# Tuning a minibinder against an exosome protein

The target is an exosome protein from Nitrososphaerota.

Target sequence: MRVLSVTARAICHATEDEGKVLKALENVLGSIDGARLRREQLTGHYGDPIRLFTLELLDEDKARAVLENLKRSLSVPEKLTLVSEAFEDKGGEGILYVRLDKQCAYLGRLKLSERDAIRLEVRIVGSLDDLKEEMGVQ

Starting minibinder: MSEFEKLAESLVEAAVLLIKEGGFTPKEAYEFMKRKLKNHKNLKISKENFKKIAKERGVSEEELVEEFMKILKNHPEFKEYLEN

Structure prediction before any mutation:
């Protein structure tokens, strides 16, 4: 099984510290050397500012390290949730969608969360069965 | 173009960008924008603008949120995502 890339996204609300949100993203990705960072404002001139940070990690070794960190850091129930609900399997390739708590990530911990989360897309060459073996959950 | 129309346009643009660039599903983008509009009153600039628009339209702030969400739900660019 290959890990091709990881894309990580987080919303930075007008009241949030940009540096803390970026640190949370860096903690999830580990080494971000060579990653591409994009900053987008999602609200035009007339609404509350919403900033989207996107980090794209295209180095396969670094992308695999992200998946390995998820394996080590998430609980068994969390890993079961990912393989059962979060993998879009396209027959030989797919995307694993992971939502992580921003606060925990800032503190250096990985924890699944549904609200205001860091959103990961882990692009994989492999099947759901390959992912289950990799994550050590069958 | 009125302040209402400008904010409505901005809301649709943001919701579409959440899907296209942010990795949101259409349902997630809809709920995010709804929550964002409901929480506007916690920021001074947005609070004043929102109150002004509601007053000009003769509706409550809660009614104004409903109006914006109806526009988003029915907007051609966003509606196409919801239907797929």
């Amino acid at each position: 099984m290959r890990v091709l890339s990881v894309t990580a996204r987080a919303i930075c609300h007008a009241t949030e510290d940009e540096g803390k949100v970026l640190k949370a993203l860096e903690n999830v990705l580990g080494s971000i050397d060579g990653a591409r960072l994009r900053r987008e404002q999602l609200t035009g001139h007339y609404g509350d500012p919403i900033r989207l940070f996107t980090l794209e990690l295209l180095d396969e070794d670094k992308a695999r390290a992200v998946l390995e960190n998820l394996k080590r850091s998430l609980s068994v129930p969390e890993k079961l949730t990912l393989v059962s609900e979060a993998f879009e399997d396209k027959g030989g390739e797919g995307i694993l969608y992971v939502r992580l708590d921003k606060q925990c990530a800032y503190l250096g911990r990985l924890k699944l969360s549904e609200r205001d989360a860091i959103r990961l897309e882990v692009r994989i060459v492999g099947s759901l069965d390959d992912l289950k073996e990799e994550m050590g959950v069958q | 173009m009125s302040e209402f129309e400008k904010l409505a346009e901005s809301l649709v643009e943001a919701a579409v960008l959440l899907i296209k660039e942010g990795g949101f599903t259409p349902k997630e983008a809809y709920e995010f924008m709804k929550r964002k509009l409901k929480n506007h009153k916690n920021l001074k600039i947005s609070k004043e603008n929102f109150k002004k628009i509601a007053k000009e339209r003769g509706v409550s702030e809660e009614e104004l949120v409903e109006e914006f969400m109806k526009i988003l739900k029915n907007h051609p660019e966003f509606k196409e995502y919801l239907e797929n």

Every structure and binding effect described here is a computed estimate, not a measurement.

## The loop at binder position 24

Applied together to the starting binder, Ala14Val and Phe24Met are predicted to be detrimental to binding. Ala14, in helix 1, only grazes target Leu42 and Thr43, while Phe24, in the following loop, rests against target Ile11 and Arg119. The variant cannot be placed reliably on the target, so its contacts are unknown. The starting design remains the parent sequence, on which the next round builds.

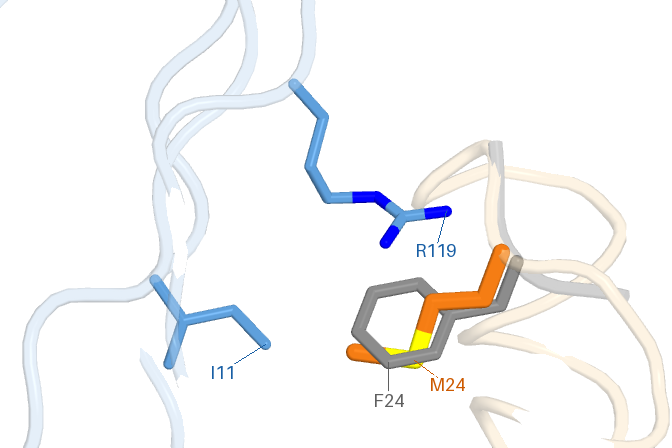
Phe24Met beside target Ile11 and Arg119, with the old side chain in gray, the new one in orange and target residues in blue. Throughout, dashed lines are the polar contacts of just the one model drawn; a bond that most other predictions lack is treated as absent in the text.

Following Phe24Val and Leu43Arg, the modelled complex is less stable. Valine offers less surface than the ring that meets target Ile11 and Arg119. Arginine might seem a good partner for target Asp48, which the binder's loop residue Leu43 touches, but no dependable structure emerges to test that idea. Both swaps are dropped.

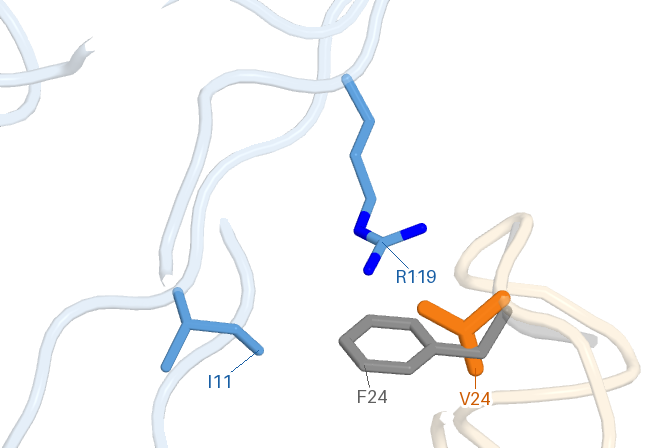
Phe24Val, overlaid on the parent's pose, with target Ile11 and Arg119.

With Phe24Tyr alone, the predicted affinity for the target rises. The ring still lies against target Arg119 but leaves Ile11. Elsewhere, binder Ser10 loses its hydrogen bond to the backbone of target Gly44, while binder Ile45 settles against target Gly47 and Asp48, bonding to the latter through its backbone. A more polar aromatic ring plausibly suits the neighbouring arginine, though the distant changes may also contribute. Tyr24 enters the parent sequence.

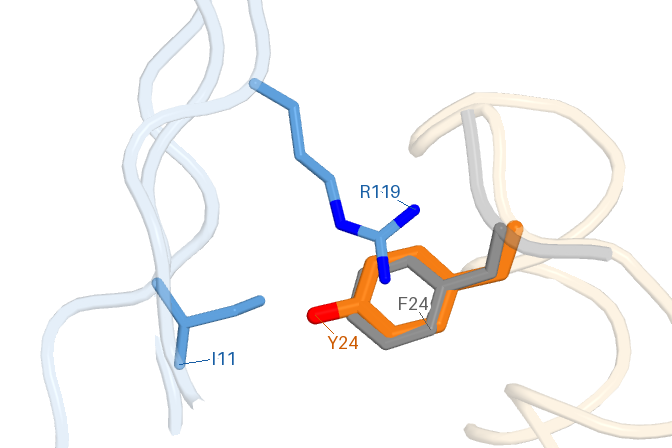
Phe24Tyr with target Ile11 and Arg119.

## The helices and their contact patches

Ala14Phe with Glu28Gln is predicted to be very detrimental to binding. Binder Ala14 now sits against target Leu42, where a large ring may not fit. Glu28, in helix 2, forms salt bridges with target Arg99 and Arg119, and glutamine lacks the charge these require. Either swap could be responsible, and the variant has no trustworthy pose. Neither is kept.

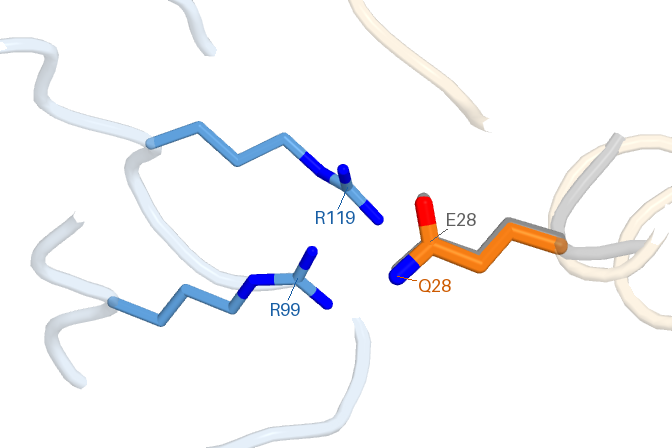
Glu28Gln, overlaid on the parent's pose, with target Arg99 and Arg119.

After Ile45Val and Asn49Gly, both in helix 3, the computed complex is much less stable. Valine shortens the side chain that meets target Gly47 and Asp48, while glycine removes one that just brushes target Tyr46. Both are poor helix formers, so the segment may loosen, but the binding geometry is too uncertain to say. The parent sequence stands.

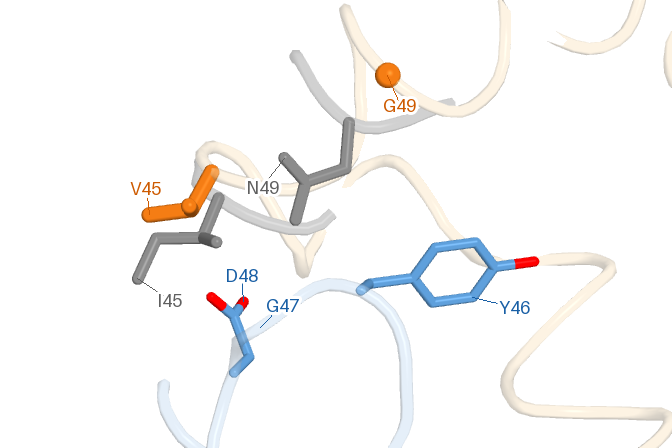
Ile45Val and Asn49Gly with target Tyr46, Gly47 and Asp48.

With Lys6Met and Ala14Ile, both in helix 1, the expected affinity falls sharply. Lys6 lies along target Tyr46 and hydrogen-bonds to it, using an amino group that methionine lacks. Isoleucine adds bulk where alanine meets target Leu42. No clear binding mode results, and the pair is discarded. Valine, phenylalanine and isoleucine have each accompanied a loss at position 14, suggesting limited room, although none is tested alone.

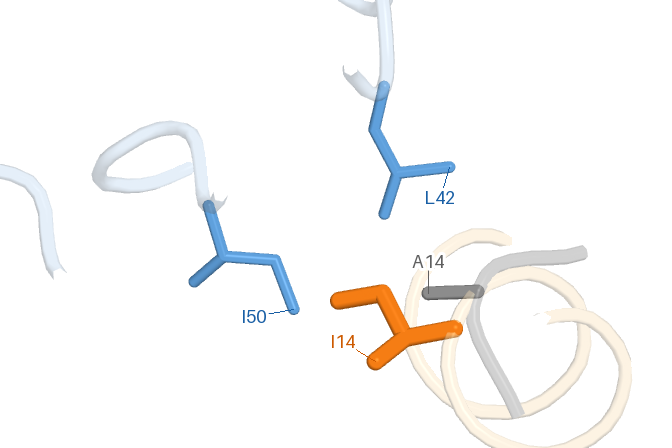
Ala14Ile with target Leu42 and Ile50.

Glu21Arg, also in helix 1, is predicted to be roughly neutral for binding. Glu21 presses against target Glu40, a like charge. Arginine turns this into a salt bridge but brings its own charge close to target Arg38, so one repulsion appears to replace another. The backbone hydrogen bond to target Arg9 survives, while binder Ile45 loses its hold on target Gly47 and Asp48. The parent keeps Glu21.

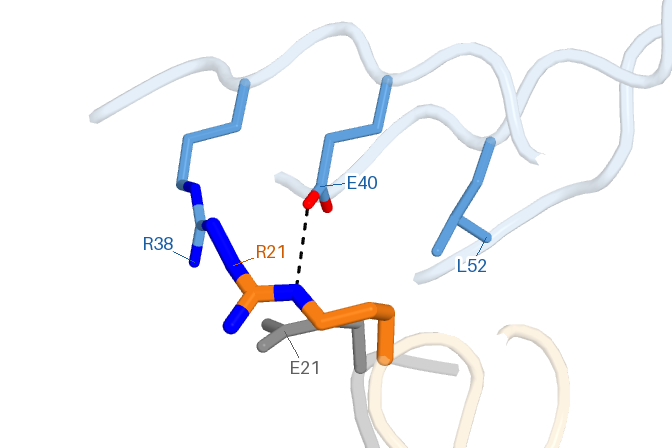
Glu21Arg with target Arg38, Glu40 and Leu52.

Following Ile45Ala, the modelled complex is less stable. Isoleucine touches target Gly47 and Asp48 and bonds to Asp48 through its backbone, whereas alanine makes no consistent contact here. Binder Ser46 also loses its backbone hydrogen bond to that aspartate. In this parent, the larger side chain seems to help seat the start of helix 3, and it is retained.

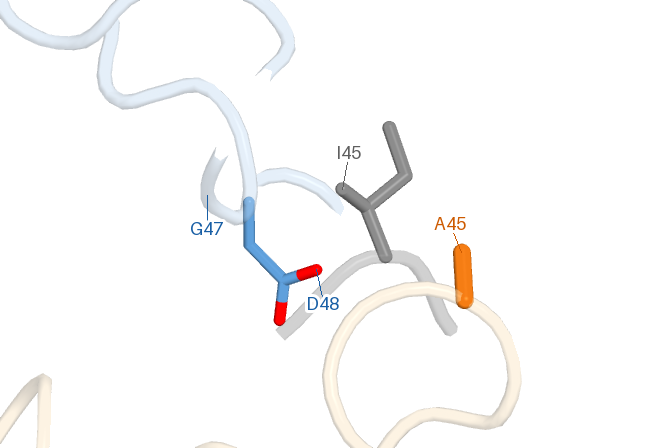
Ile45Ala with target Gly47 and Asp48.

Applied together, Leu18Phe and Glu28Asp are predicted to harm binding severely. Leu18, in helix 1, makes hydrophobic contact with target Leu42, which a rigid ring could crowd. Aspartate keeps the charge at position 28 but has less reach toward target Arg99 and Arg119. Without a credible pose, both explanations remain conjecture, and the parent is unchanged.

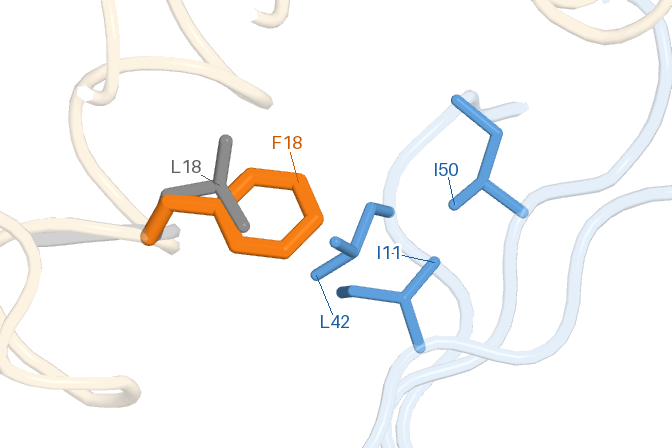
Leu18Phe, overlaid on the parent's pose, with target Ile11, Leu42 and Ile50.

## The target loop around Asp48

Following Lys44Leu and Ser46Asp in helix 3, the predicted complex is far less stable. Both original residues hydrogen-bond to target Asp48 through their backbones, and Ser46 also uses its hydroxyl. An aspartate would replace that donor with a negative charge beside another, a likely penalty. The variant finds no convincing placement, however, and the leucine may share the blame. Both swaps are set aside.

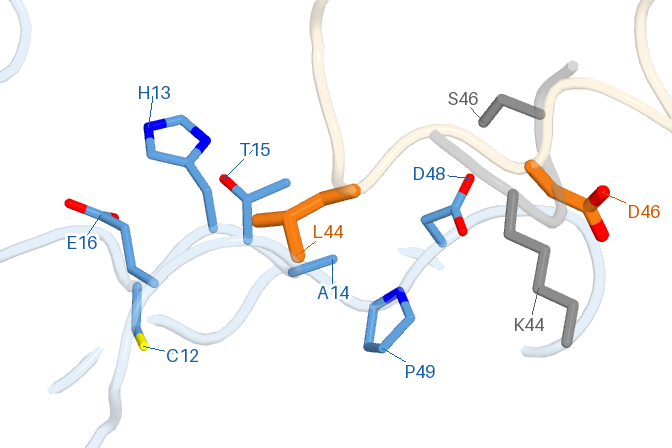
Lys44Leu and Ser46Asp, overlaid on the parent's pose, with target residues including His13, Thr15, Asp48 and Pro49.

With Lys36Arg and Ile45Ala, the computed affinity rises sharply. Arg36, in helix 2, keeps lysine's contact with target Ile50 and adds a hydrogen bond to the backbone of target Asp48. Ala45 now retains the contact with target Gly47 and the backbone bond to Asp48. Target Tyr46 gains packing from binder Ser10 and a hydrogen bond from binder Asn49.

Ile45Ala alone is unfavorable in the same parent, so the comparison credits Arg36, at least when Ala45 is present. Its guanidinium group may secure the target loop enough for alanine to suffice. Both swaps join the parent sequence.

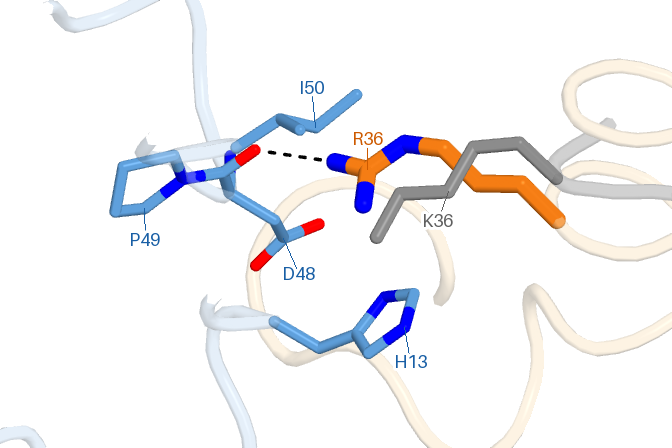
Lys36Arg with target His13, Asp48, Pro49 and Ile50.

Applied to this new parent, Glu13Gln and Ala45Ile are predicted to be strongly detrimental to binding. Glu13, in helix 1, only skims target Leu42, Thr43 and Gly44, while Ala45 nestles against target Gly47. Isoleucine may no longer fit once Arg36 is present, or the lost charge may matter more than those light contacts imply. No reliable structure settles the question, and neither swap is kept.

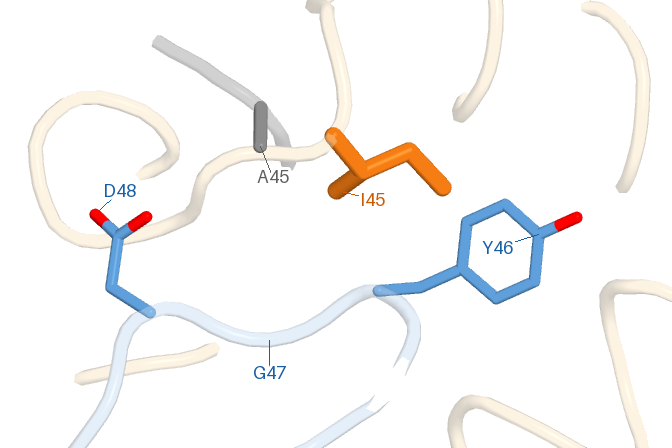
Ala45Ile with target Tyr46, Gly47 and Asp48.

After Arg36Lys and Leu43Phe, the modelled complex is much less stable. Lysine here reproduces arginine's contacts with target Asp48 and Ile50, so these do not explain the loss. Phe43 still touches Asp48 and also reaches target Thr15. Meanwhile, binder Glu3 and Lys44 lose hydrogen bonds to target Tyr46 and Asp48 respectively, and binder Ala45 leaves target Gly47. Either swap might shift the binder along this loop. The parent stands.

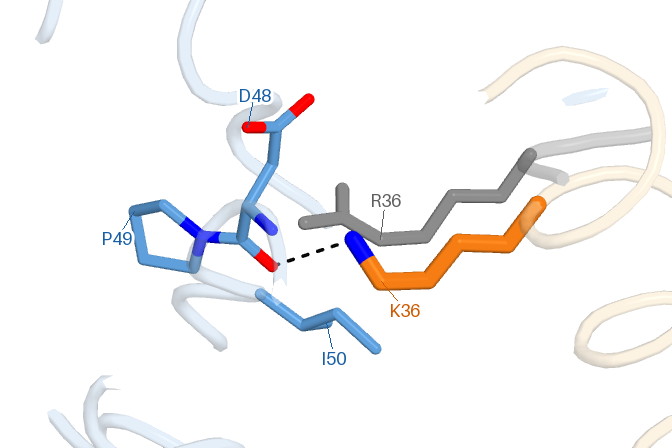
Arg36Lys with target Asp48, Pro49 and Ile50.

## The target strand at Arg38 and Glu40, and its surroundings

With Glu3Asp and Glu21Asp, which shorten acidic side chains at opposite ends of helix 1, the predicted affinity rises. Asp3 preserves the hydrogen bond to target Tyr46, although binder Ser10 slips off that ring. Asp21 keeps its backbone bond to target Arg9 and stays against target Glu40, but gains a salt bridge with target Arg38. That bridge is a plausible source of the gain, though neither swap is isolated. Both pass into the parent sequence.

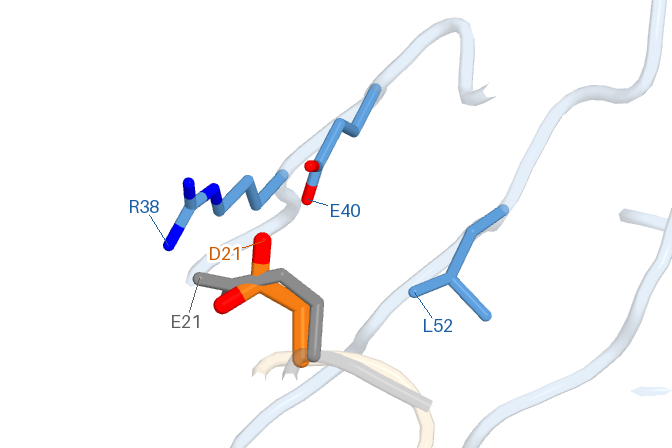
Glu21Asp with target Arg38, Glu40 and Leu52.

Asp21Arg combined with Tyr24Phe is predicted to be detrimental to binding. Position 21 trades its salt bridge with target Arg38 for one with Glu40, and Phe24 regains target Ile11 alongside Arg119. Binder Asn49 comes to rest on target Tyr46, while binder Glu28 approaches the like-charged target Glu114. The loss agrees with the earlier preference for tyrosine, though arginine may contribute. Neither swap is adopted.

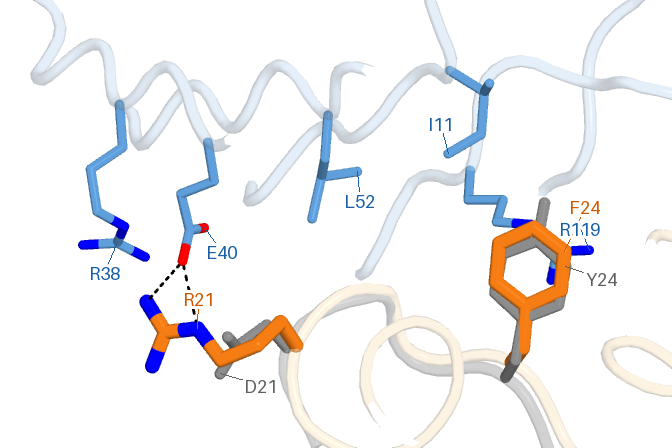
Asp21Arg and Tyr24Phe with target Ile11, Arg38, Glu40, Leu52 and Arg119.

Following Leu17Arg and Leu43Asn, the computed complex is far less stable. Arg17, in helix 1, still meets target Leu42, adding a salt bridge to target Glu40 and a hydrogen bond to the backbone of target Gln41. Asn43 stays against target Asp48, bonds to it and reaches target Thr15. Yet binder Asp21 and Ala45 lose their packing, and binder Lys44 loses its bond to Asp48. The new polar contacts may not repay these losses and the cost of shedding water. Both leucines stay.

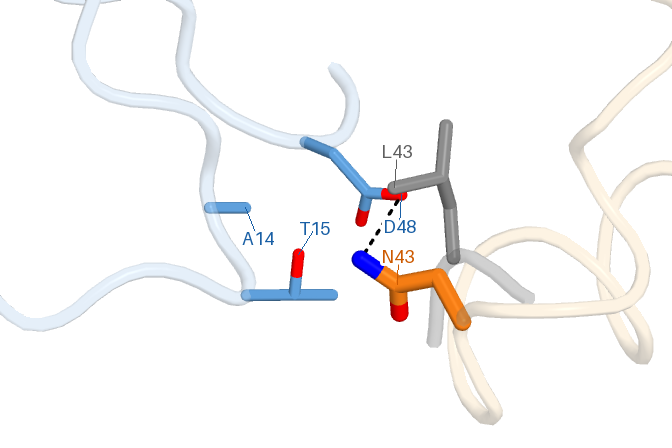
Leu43Asn with target Ala14, Thr15 and Asp48.

With Glu13Lys and Tyr24Met, the expected affinity drops steeply. The first swap reverses a charge at the fringe of target Leu42 and Gly44, and the second removes the ring lying on target Arg119. The variant cannot be positioned with confidence and is dropped. As in the earlier paired rounds, a nonaromatic residue at position 24 accompanies a loss.

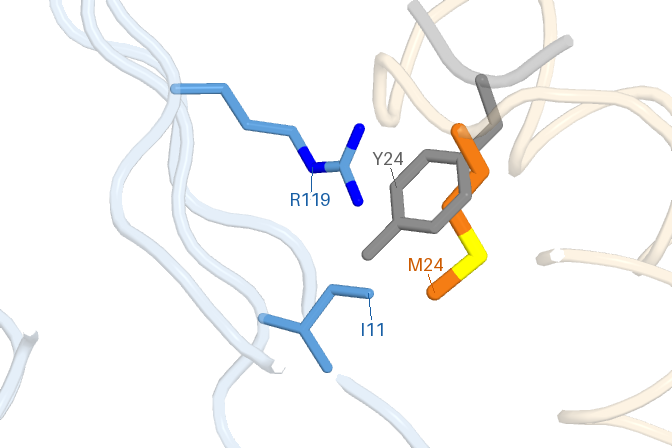
Tyr24Met with target Ile11 and Arg119.

Applied together, Asp21Asn and Arg36Lys are predicted to weaken binding greatly. Neutral Asn21 hydrogen-bonds to target Glu40 but gives up the salt bridge with Arg38. Lys36 touches target Asp48 and Ile50, but bonds to target His13 instead of the Asp48 backbone. Binder Leu7, Lys44 and Ala45 also lose contacts along the target loop, though binder Lys6 gains a bond to target Tyr46. Both swaps could be costly, and neither is kept.

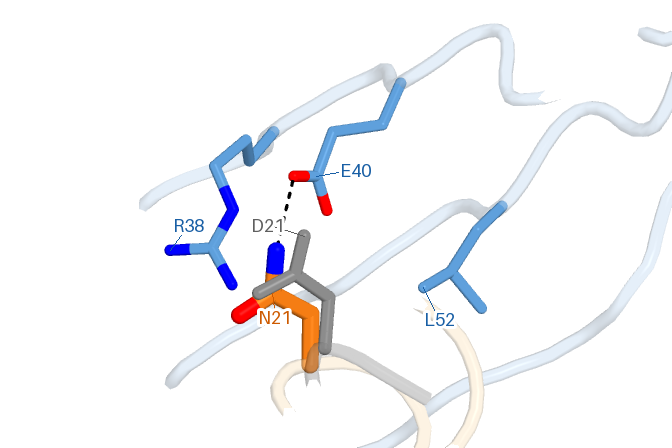
Asp21Asn with target Arg38, Glu40 and Leu52.

Following Asp21Asn and Phe32Leu, the modelled complex is much less stable. Asn21 again exchanges the bridge to target Arg38 for a hydrogen bond to Glu40. Phe32, in helix 2, spans target Ile11, His13 and Ile50, whereas leucine makes no lasting contact, presumably because it is too small to cover the patch. The effects cannot be separated, and the parent is retained.

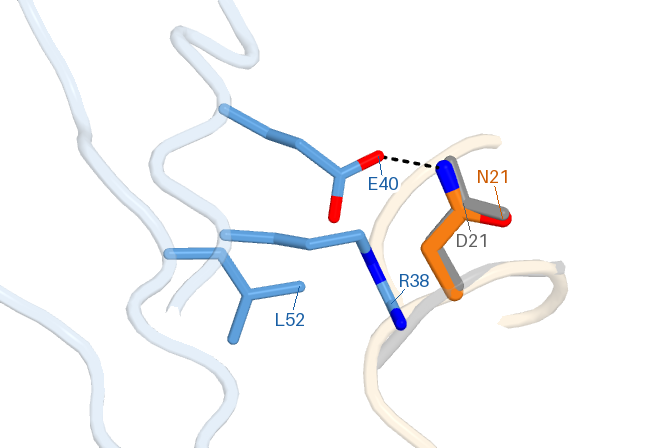
Asp21Asn beside target Arg38, Glu40 and Leu52.

## What the target wants from a binder

The best design carries Glu3Asp, Glu21Asp, Phe24Tyr, Lys36Arg and Ile45Ala. Its interface is modelled confidently, and it is predicted to bind far better than the starting binder.

Final sequence: MSDFEKLAESLVEAAVLLIKDGGYTPKEAYEFMKRRLKNHKNLKASKENFKKIAKERGVSEEELVEEFMKILKNHPEFKEYLEN

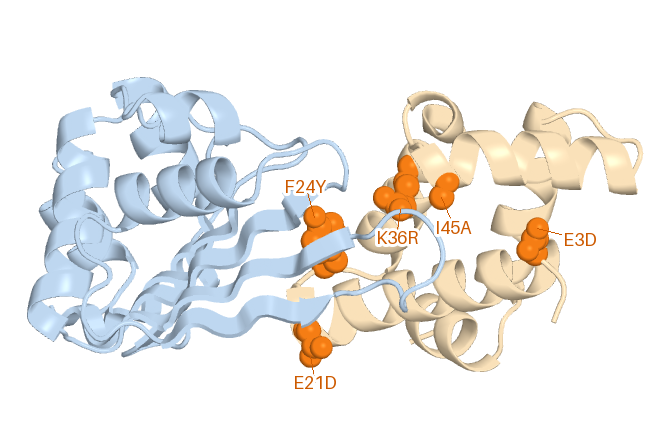
The final complex, with the target in pale blue, the binder in pale orange and side chains that differ from the start as orange spheres.

The predictions favor a close hold on the target segment from Tyr46 to Ile50. On the binder, this means arginine at 36, leucine at 43, a serine hydroxyl at 46, and the backbone of residues 44 to 46 presented to target Asp48. Alanine at 45 does well alongside Arg36 but poorly as a lone swap.

They also favor tyrosine at binder position 24 against target Arg119. Paired swaps give less certain support to aspartate at 21 for target Arg38, glutamate at 28 for target Arg99 and Arg119, and phenylalanine at 32 over target Ile11, His13 and Ile50. Around target Leu42, they point to a small residue at 14 and leucines at 17 and 18.

The predictions discourage bulk at binder position 14, loss of the rings at 24 and 32, a shorter or neutral residue at 28, and an acid at 46. They also give little reward for new hydrogen bonds or salt bridges that come at the expense of existing contacts with target Gly47 and Asp48.